Designing a minibinder against a Butyricimonas XRE family regulator

The chemical problem at this site was to cover exposed leucine, tryptophan and proline side chains while also satisfying the charged and polar groups around them. The target was an XRE family transcriptional regulator from Butyricimonas, possibly just one domain of it. All structures and binding effects described here were computed rather than measured.

Target sequence: MKTKVQLYTSEKAKQYRLDADMSLRYLGDCLNVSHTFIHDVEDPEKDQAYNLNHINELAKIFKCTLWDFIPEKPL

Starting binder, 89 residues: SPPMTDDERDQFDNASMYLQIRAAQIASGAATLDGLSPETRAAMRAHAEIFRELRAEFSDEQLQAIIRQQGGDKTLDDLEAFVDEILNS

In silico complex, binder last:
């Protein structure tokens, strides 16, 4: 079960992926993970989640800040 | 040690993740504690207080497992030291 922070991160990263018109496979290639991993991270019912190394790479890929993926206020 | 509820796990996951990012930001020289806005310092205190409250209730083993899953380079003790710095500033 994803935590609330993991869900927040997944939703924000999915928004960036879709806004950039990237396929699951293309993003997976960028992160050096399978497209299945990306699919499962984006599924709110799965346990898979991005870690800090992934989040750092997402910020580079989408040219944004890590703070786009992490809540600034306590949940 | 008692098991964590889902809410307690979510709170610690949030606080420790937030603190890891802030600690890395400061360690890299991208920011200083003095240079952060009052609003950011208030948010840092809020997460630091939650971290400390939960560390008082749960074993280091339980909490270290959550931090390890996050994939950063900070340990539970590293984050405790950062929390001390935040709360004493």
């Amino acid at each position: 079960m994803k935590t609330k922070v993991q869900l927040y991160t997944s939703e924000k990263a999915k928004q960036y992926r879709l806004d950039a018109d990237m396929s699951l496979r293309y993003l997976g290639d960028c992160l050096n993970v399978s497209h299945t991993f990306i699919h499962d991270v984006e599924d709110p019912e799965k346990d898979q989640a991005y870690n800090l190394n992934h989040i750092n790479e997402l910020a580079k890929i989408f040219k944004c800040t890590l703070w786009d993926f992490i809540p600034e206020k306590p949940l | 040690s008692p098991p964590m509820t889902d809410d307690e796990r979510d709170q610690f996951d949030n606080a420790s993740m937030y603190l890891q990012i802030r600690a890395a930001q400061i360690a890299s020289g991208a920011a200083t504690l003095d240079g952060l806005s009052p609003e950011t310092r208030a948010a840092m205190r809020a997460h630091a207080e939650i971290f400390r409250e939960l560390r008082a209730e749960f074993s280091d083993e339980q909490l270290q497992a959550i931090i390890r899953q996050q994939g950063g380079d900070k340990t539970l003790d590293d984050l405790e030291a950062f929390v001390d710095e935040i709360l004493n500033s």

Each candidate was built on the baseline, meaning the best design up to that point. Substitutions always refer to the binder.

1. For binding to the target, D7E with R22E was predicted to be very harmful. In helix 1, D7 had only grazed target K4, while R22 had rested against target W67. No reliable complex emerged. Arginine suits an aromatic face better than glutamate does, but either substitution could have been responsible.

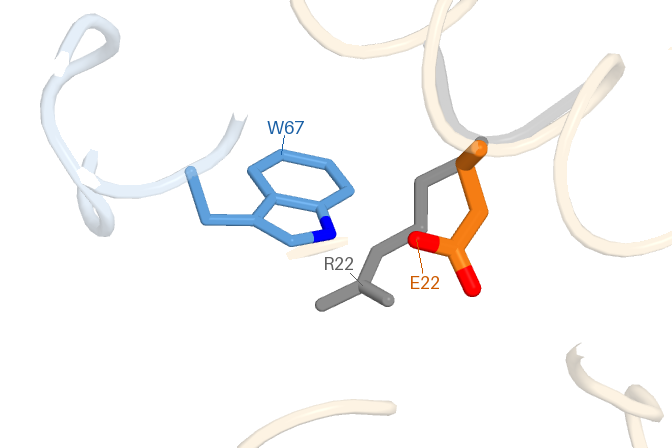
R22E beside target W67, with the old side chain gray, the new one orange and target residues blue. Here and below, any dashes link polar atoms that lie close in one sampled model; only those that persist from model to model count as bonds in the text.

2. Relative to the baseline, R9L seemed to favor complex formation in the model, and it was kept. The helix 1 arginine had just brushed target M1 and T3, whereas leucine settled against T3. A compact nonpolar group plausibly suited the threonine's methyl better.

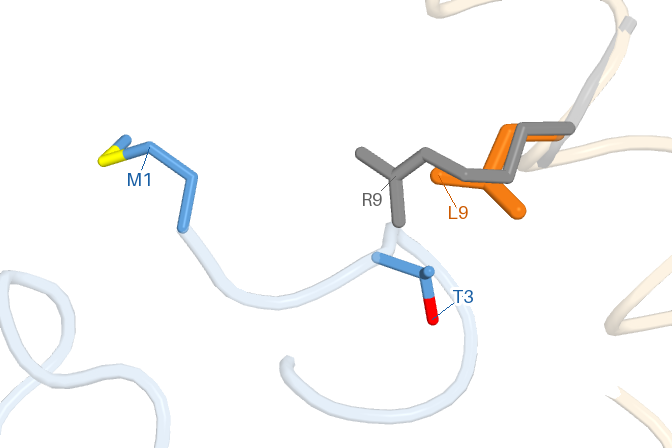
R9L with target M1 and T3.

3. With N14D present, the binder's hold was predicted to loosen sharply. N14, in helix 1, had touched target V5 and L75 and hydrogen-bonded to the backbone of target K73. Aspartate gave no dependable pose, perhaps because it lacks the amide's donor and brings charge into nonpolar surroundings.

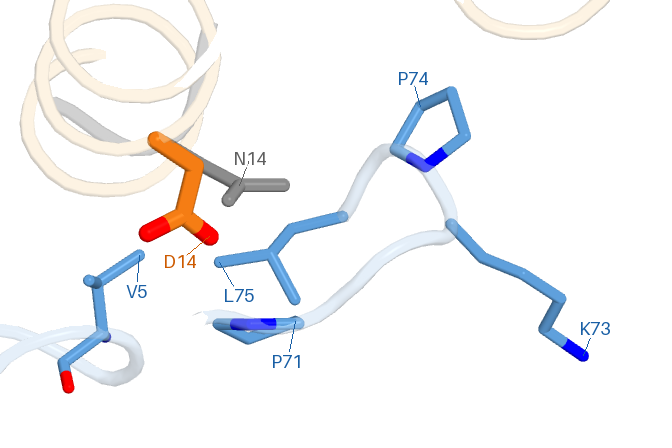
N14D laid onto the earlier pose, with target V5, P71, K73, P74 and L75.

4. Q20Y was very harmful to predicted binding. Glutamine and tyrosine both lay against target L52 from helix 1, and binder Q70 even gained contact with that leucine. The contacts did not explain the loss.

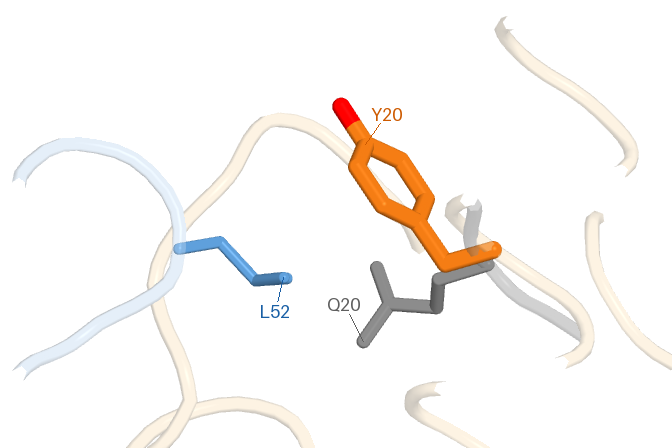
Q20Y beside target L52.

5. G71H appeared to favor the modelled complex and joined the baseline. This loop glycine had skimmed target N51, L52 and N53. Histidine sat against N51, and binder D13 picked up target V5. The polar ring probably offered the asparagine a surface that glycine could not.

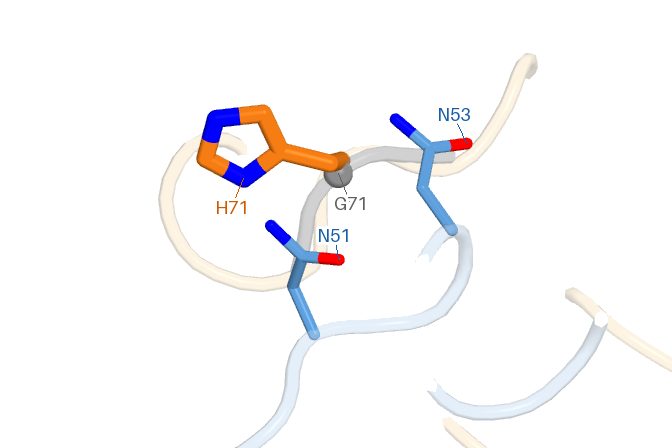
G71H with target N51 and N53.

6. Once A46E was in place, the predicted hold loosened. Both residues met target P74 from helix 2. Elsewhere, binder N14 moved its hydrogen bond from the backbone of target K73 to that of L75 and stopped packing against L75. That rearrangement may have contributed.

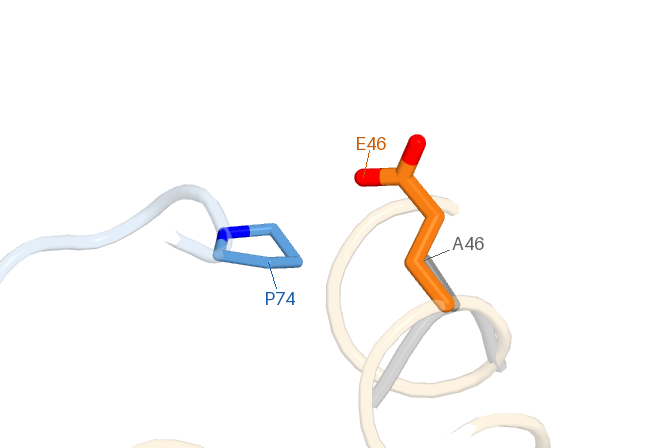
A46E beside target P74.

7. For predicted binding, N14T was very harmful. Asparagine had bonded to the target's K73 backbone and leaned on L75, but threonine yielded no trustworthy complex. Together with N14D, this suggested that the position needed both the reach and the neutral amide of asparagine.

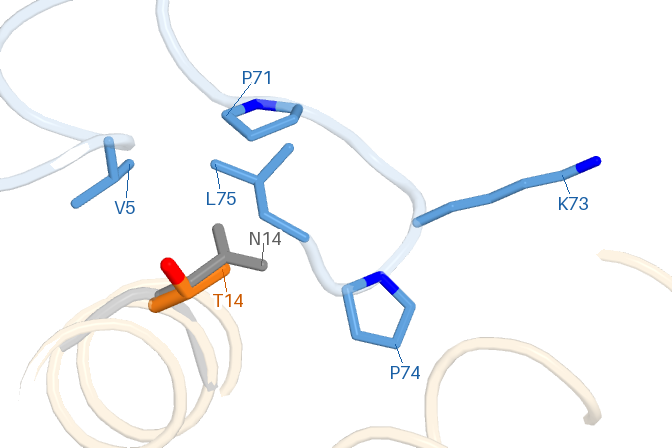
N14T with target V5, P71, K73, P74 and L75.

8. Q69R seemed to leave computed complex formation unaffected, so the baseline stood. The helix 3 glutamine had been at the fringe of target N51. Arginine also reached toward target T3 and Q6, apparently too lightly to matter.

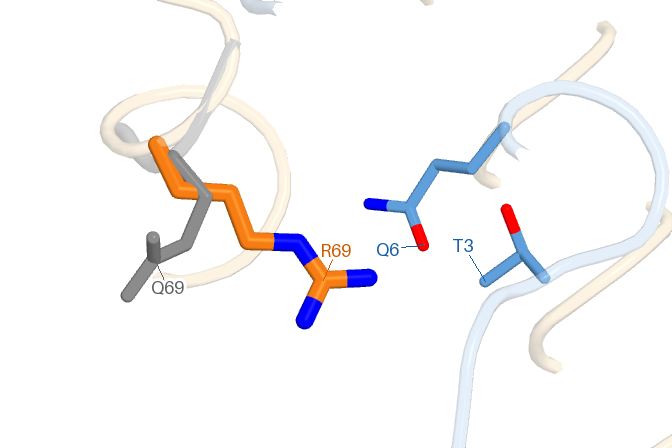
Q69R with target T3 and Q6.

9. Given Q25E and A43S together, the hold was predicted to tighten, and both were carried forward. Q25 in helix 1 had scarcely reached target W67, and A43 in helix 2 had scarcely reached target E72. Each new residue nestled against its partner and hydrogen-bonded to it. A carboxylate can accept from an indole NH and a hydroxyl can donate to glutamate, so either or both may have helped.

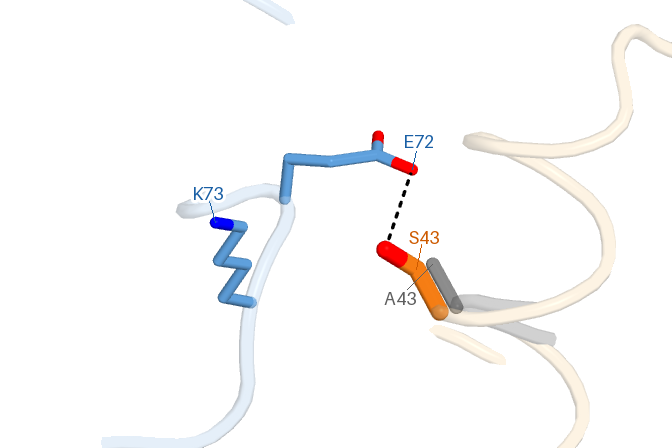
A43S with target E72 and K73.

10. Q70N was very harmful to modelled binding. This helix 3 position kept its backbone-to-backbone hydrogen bond with target L52 and added packing there, while binder M17 gained target I70. Nothing in those contacts accounted for the cost of the shorter side chain.

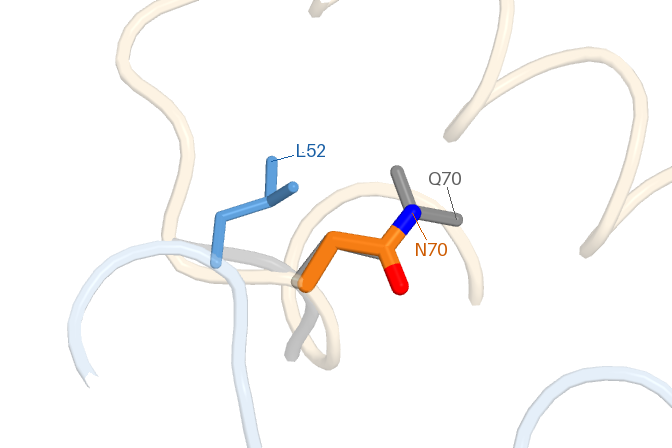
Q70N beside target L52.

11. Compared with the baseline, A46Y seemed to disfavor the predicted complex. Tyrosine still touched target P74, but binder I50 lost that proline, N14 lost target L75, and S43 lost its hydrogen bond to target E72. The bulky ring may have crowded its neighbors out of position.

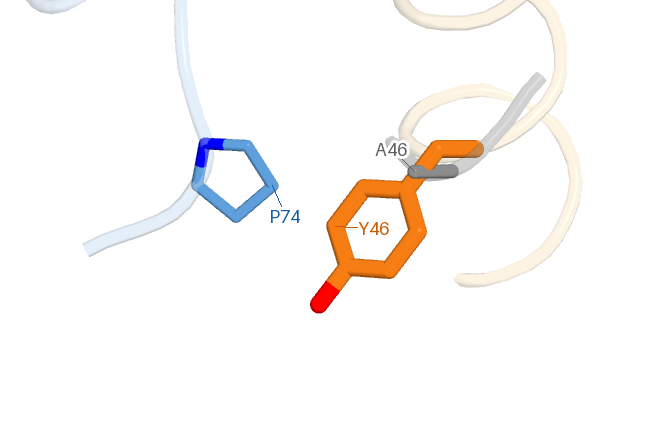
A46Y beside target P74.

12. With Q20R and T40V present, the hold was expected to loosen greatly. Q20 had lain against target L52, and T40 in helix 2 had been marginally in contact with target E72. No convincing pose remained. A charge beside leucine or a lost hydroxyl near glutamate could have hurt, but the two were not separated.

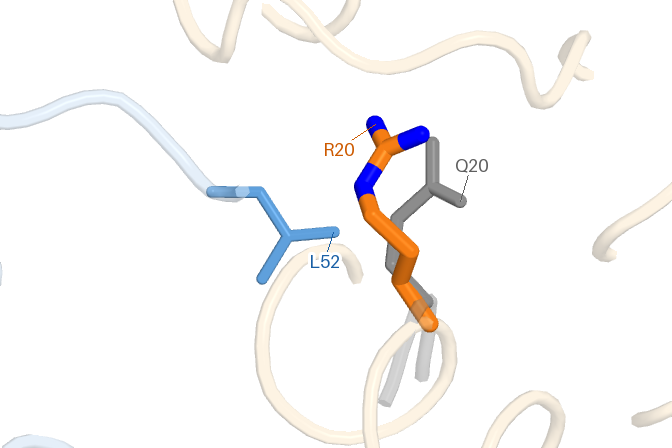
Q20R beside target L52.

13. The pair Y18F and A46R was predicted to be very harmful. Y18, in helix 1, had covered target W67 and E72 and hydrogen-bonded to E72, while A46 had met target P74. The complex could no longer be placed reliably. Phenylalanine lacks the bonding hydroxyl and arginine added bulk and charge, leaving two suspects.

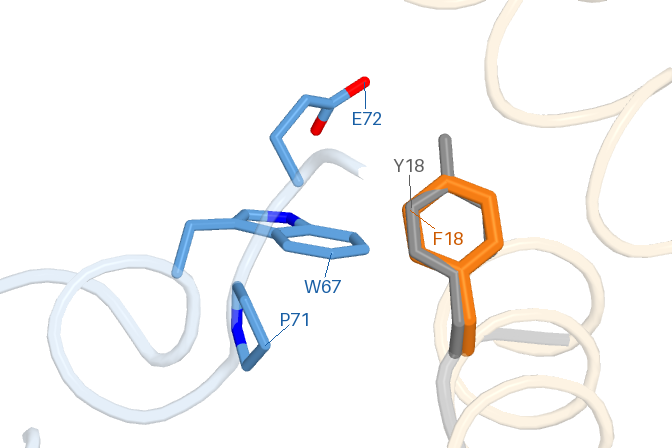
Y18F laid onto the earlier pose, with target W67, P71 and E72.

14. I21M with H71F seemed to strongly disfavor the modelled complex. In helix 1, methionine kept target W67 and I70 but traded L52 for L66. Phenylalanine stayed against target N51 without the hydrogen bond that histidine had made in the baseline, and binder S43 lost its bond to target E72. Altered nonpolar fit and missing polar bonds were both plausible causes.

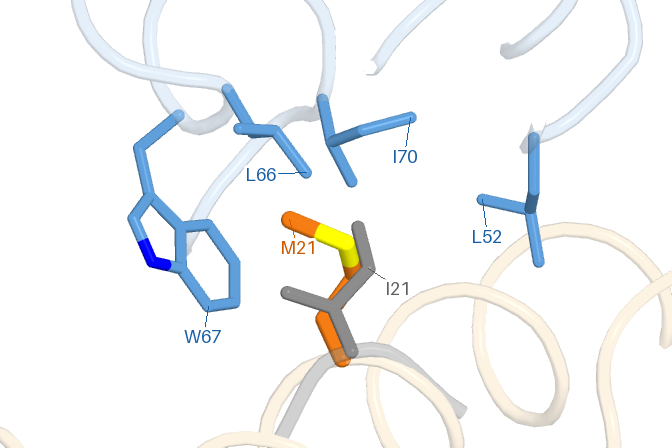
I21M with target L52, L66, W67 and I70.

15. With A46E and Q69R combined, the predicted hold tightened, and both entered the baseline. E46 touched target P74 as alanine had, R69 hovered near target T3, Q6 and N51, and binder N14 lost target L75. The contacts offered no clear reason for the gain. Singly, before Q25E and A43S were present, these substitutions had been predicted harmful and neutral respectively, so the pairing or the new background presumably mattered.

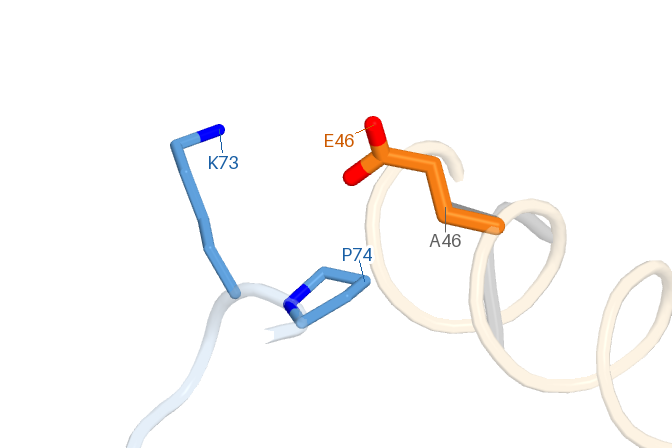
A46E with target K73 and P74.

16. For binding, E25F was computed to be very harmful. Glutamate had rested on target W67 and hydrogen-bonded to it, whereas phenylalanine produced no credible pose. This edge of the tryptophan apparently suited a polar partner better than another ring.

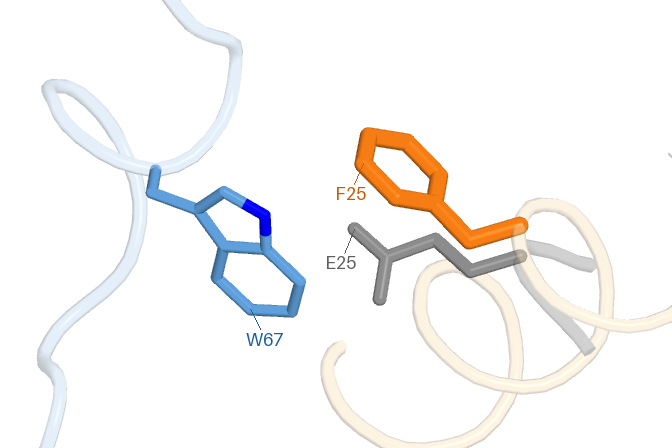
E25F beside target W67.

17. Y18H seemed to leave predicted complex formation about unchanged and was not adopted. Histidine kept target W67 and E72, added I70, and hydrogen-bonded to the P71 backbone instead of E72. Binder N14 gained target P71, L75 and a bond to the K73 backbone, but binder R22 lost its salt bridge to target E72 and S43 let go of it too. Gains and losses probably cancelled.

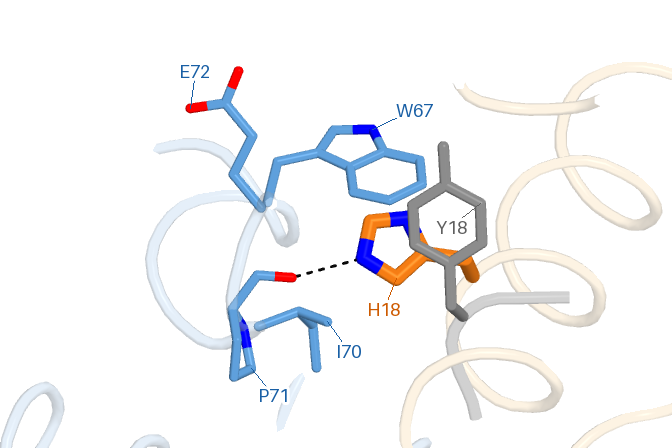
Y18H with target W67, I70, P71 and E72.

18. With Y18E and H71F in place, the modelled hold loosened drastically, and no reliable pose was found. The first substitution put a negative charge where tyrosine had met target W67 and bonded to E72, inviting repulsion. The second removed histidine's ability to bond to target N51. Their separate effects remained unknown.

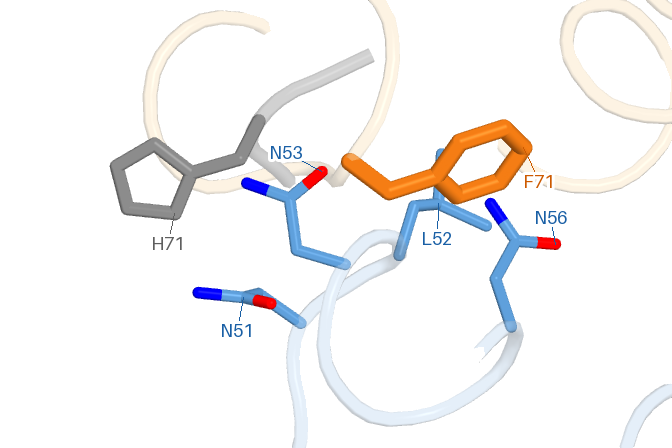
H71F laid onto the earlier pose, with target N51, L52, N53 and N56.

19. D13N with H71M was very harmful to predicted binding. D13, in helix 1, had hydrogen-bonded to target T3 and touched T3 and V5, while H71 had bonded to target N51. No dependable complex formed. Asparagine is a weaker acceptor than aspartate and methionine is a poor hydrogen-bond partner, so either could have contributed.

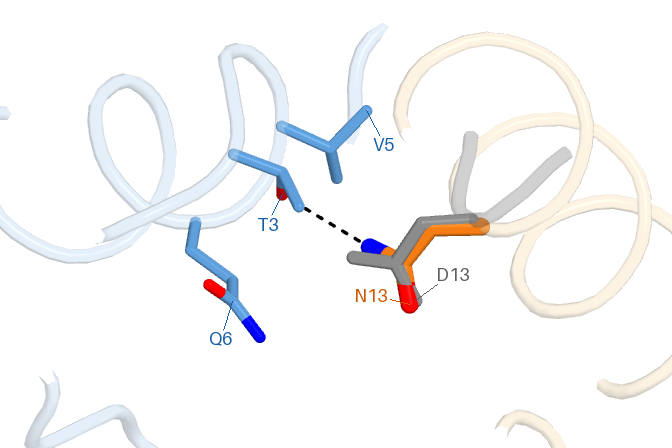
D13N with target T3, V5 and Q6.

The best design overall was candidate 15, carrying R9L, Q25E, A43S, A46E, Q69R and G71H. It was predicted to bind far better than the start, with a confidently modelled interface.

Final sequence: SPPMTDDELDQFDNASMYLQIRAAEIASGAATLDGLSPETRASMREHAEIFRELRAEFSDEQLQAIIRRQHGDKTLDDLEAFVDEILNS

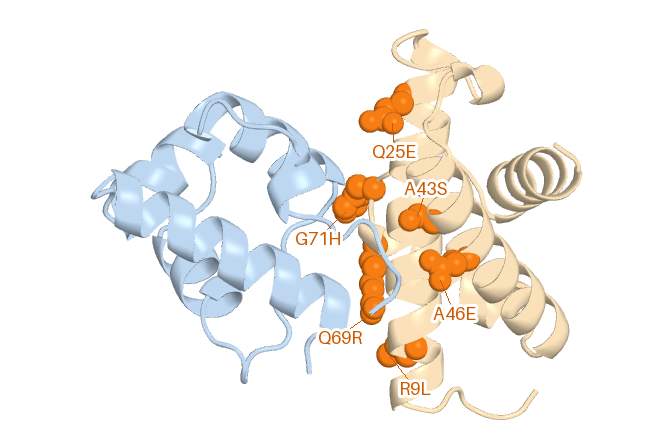
The final complex, with the target pale blue, the binder pale orange and side chains that differ from the start as orange spheres.

The predictions favored a nonpolar center on binder helix 1, with M17 and Q20 against target L52 and I21 spanning target L52, L66, W67 and I70. Position 18 suited a ring that could hydrogen-bond, either tyrosine or histidine. Around it, R22 and E25 flanked target W67, and R22 and S43 engaged target E72. Binder E46, H47 and I50 covered target P74, although glutamate at 46 was favored only alongside Q69R in the later background.

At the edges, the models favored leucine at binder position 9 against target T3, asparagine at 14 beside target V5, glutamine at 70 by target L52, and histidine at 71 for target N51. Binder D10 and D13 supplied hydrogen bonds to the target's K4 backbone and T3.

The predictions argued against aspartate or threonine at binder position 14, tyrosine at 20 or 46, phenylalanine at 25, and asparagine at 70. Nonpolar replacements for H71, acids at 18 or 22, and the loss of Y18's hydroxyl to phenylalanine also looked risky, though they were tested only alongside other substitutions.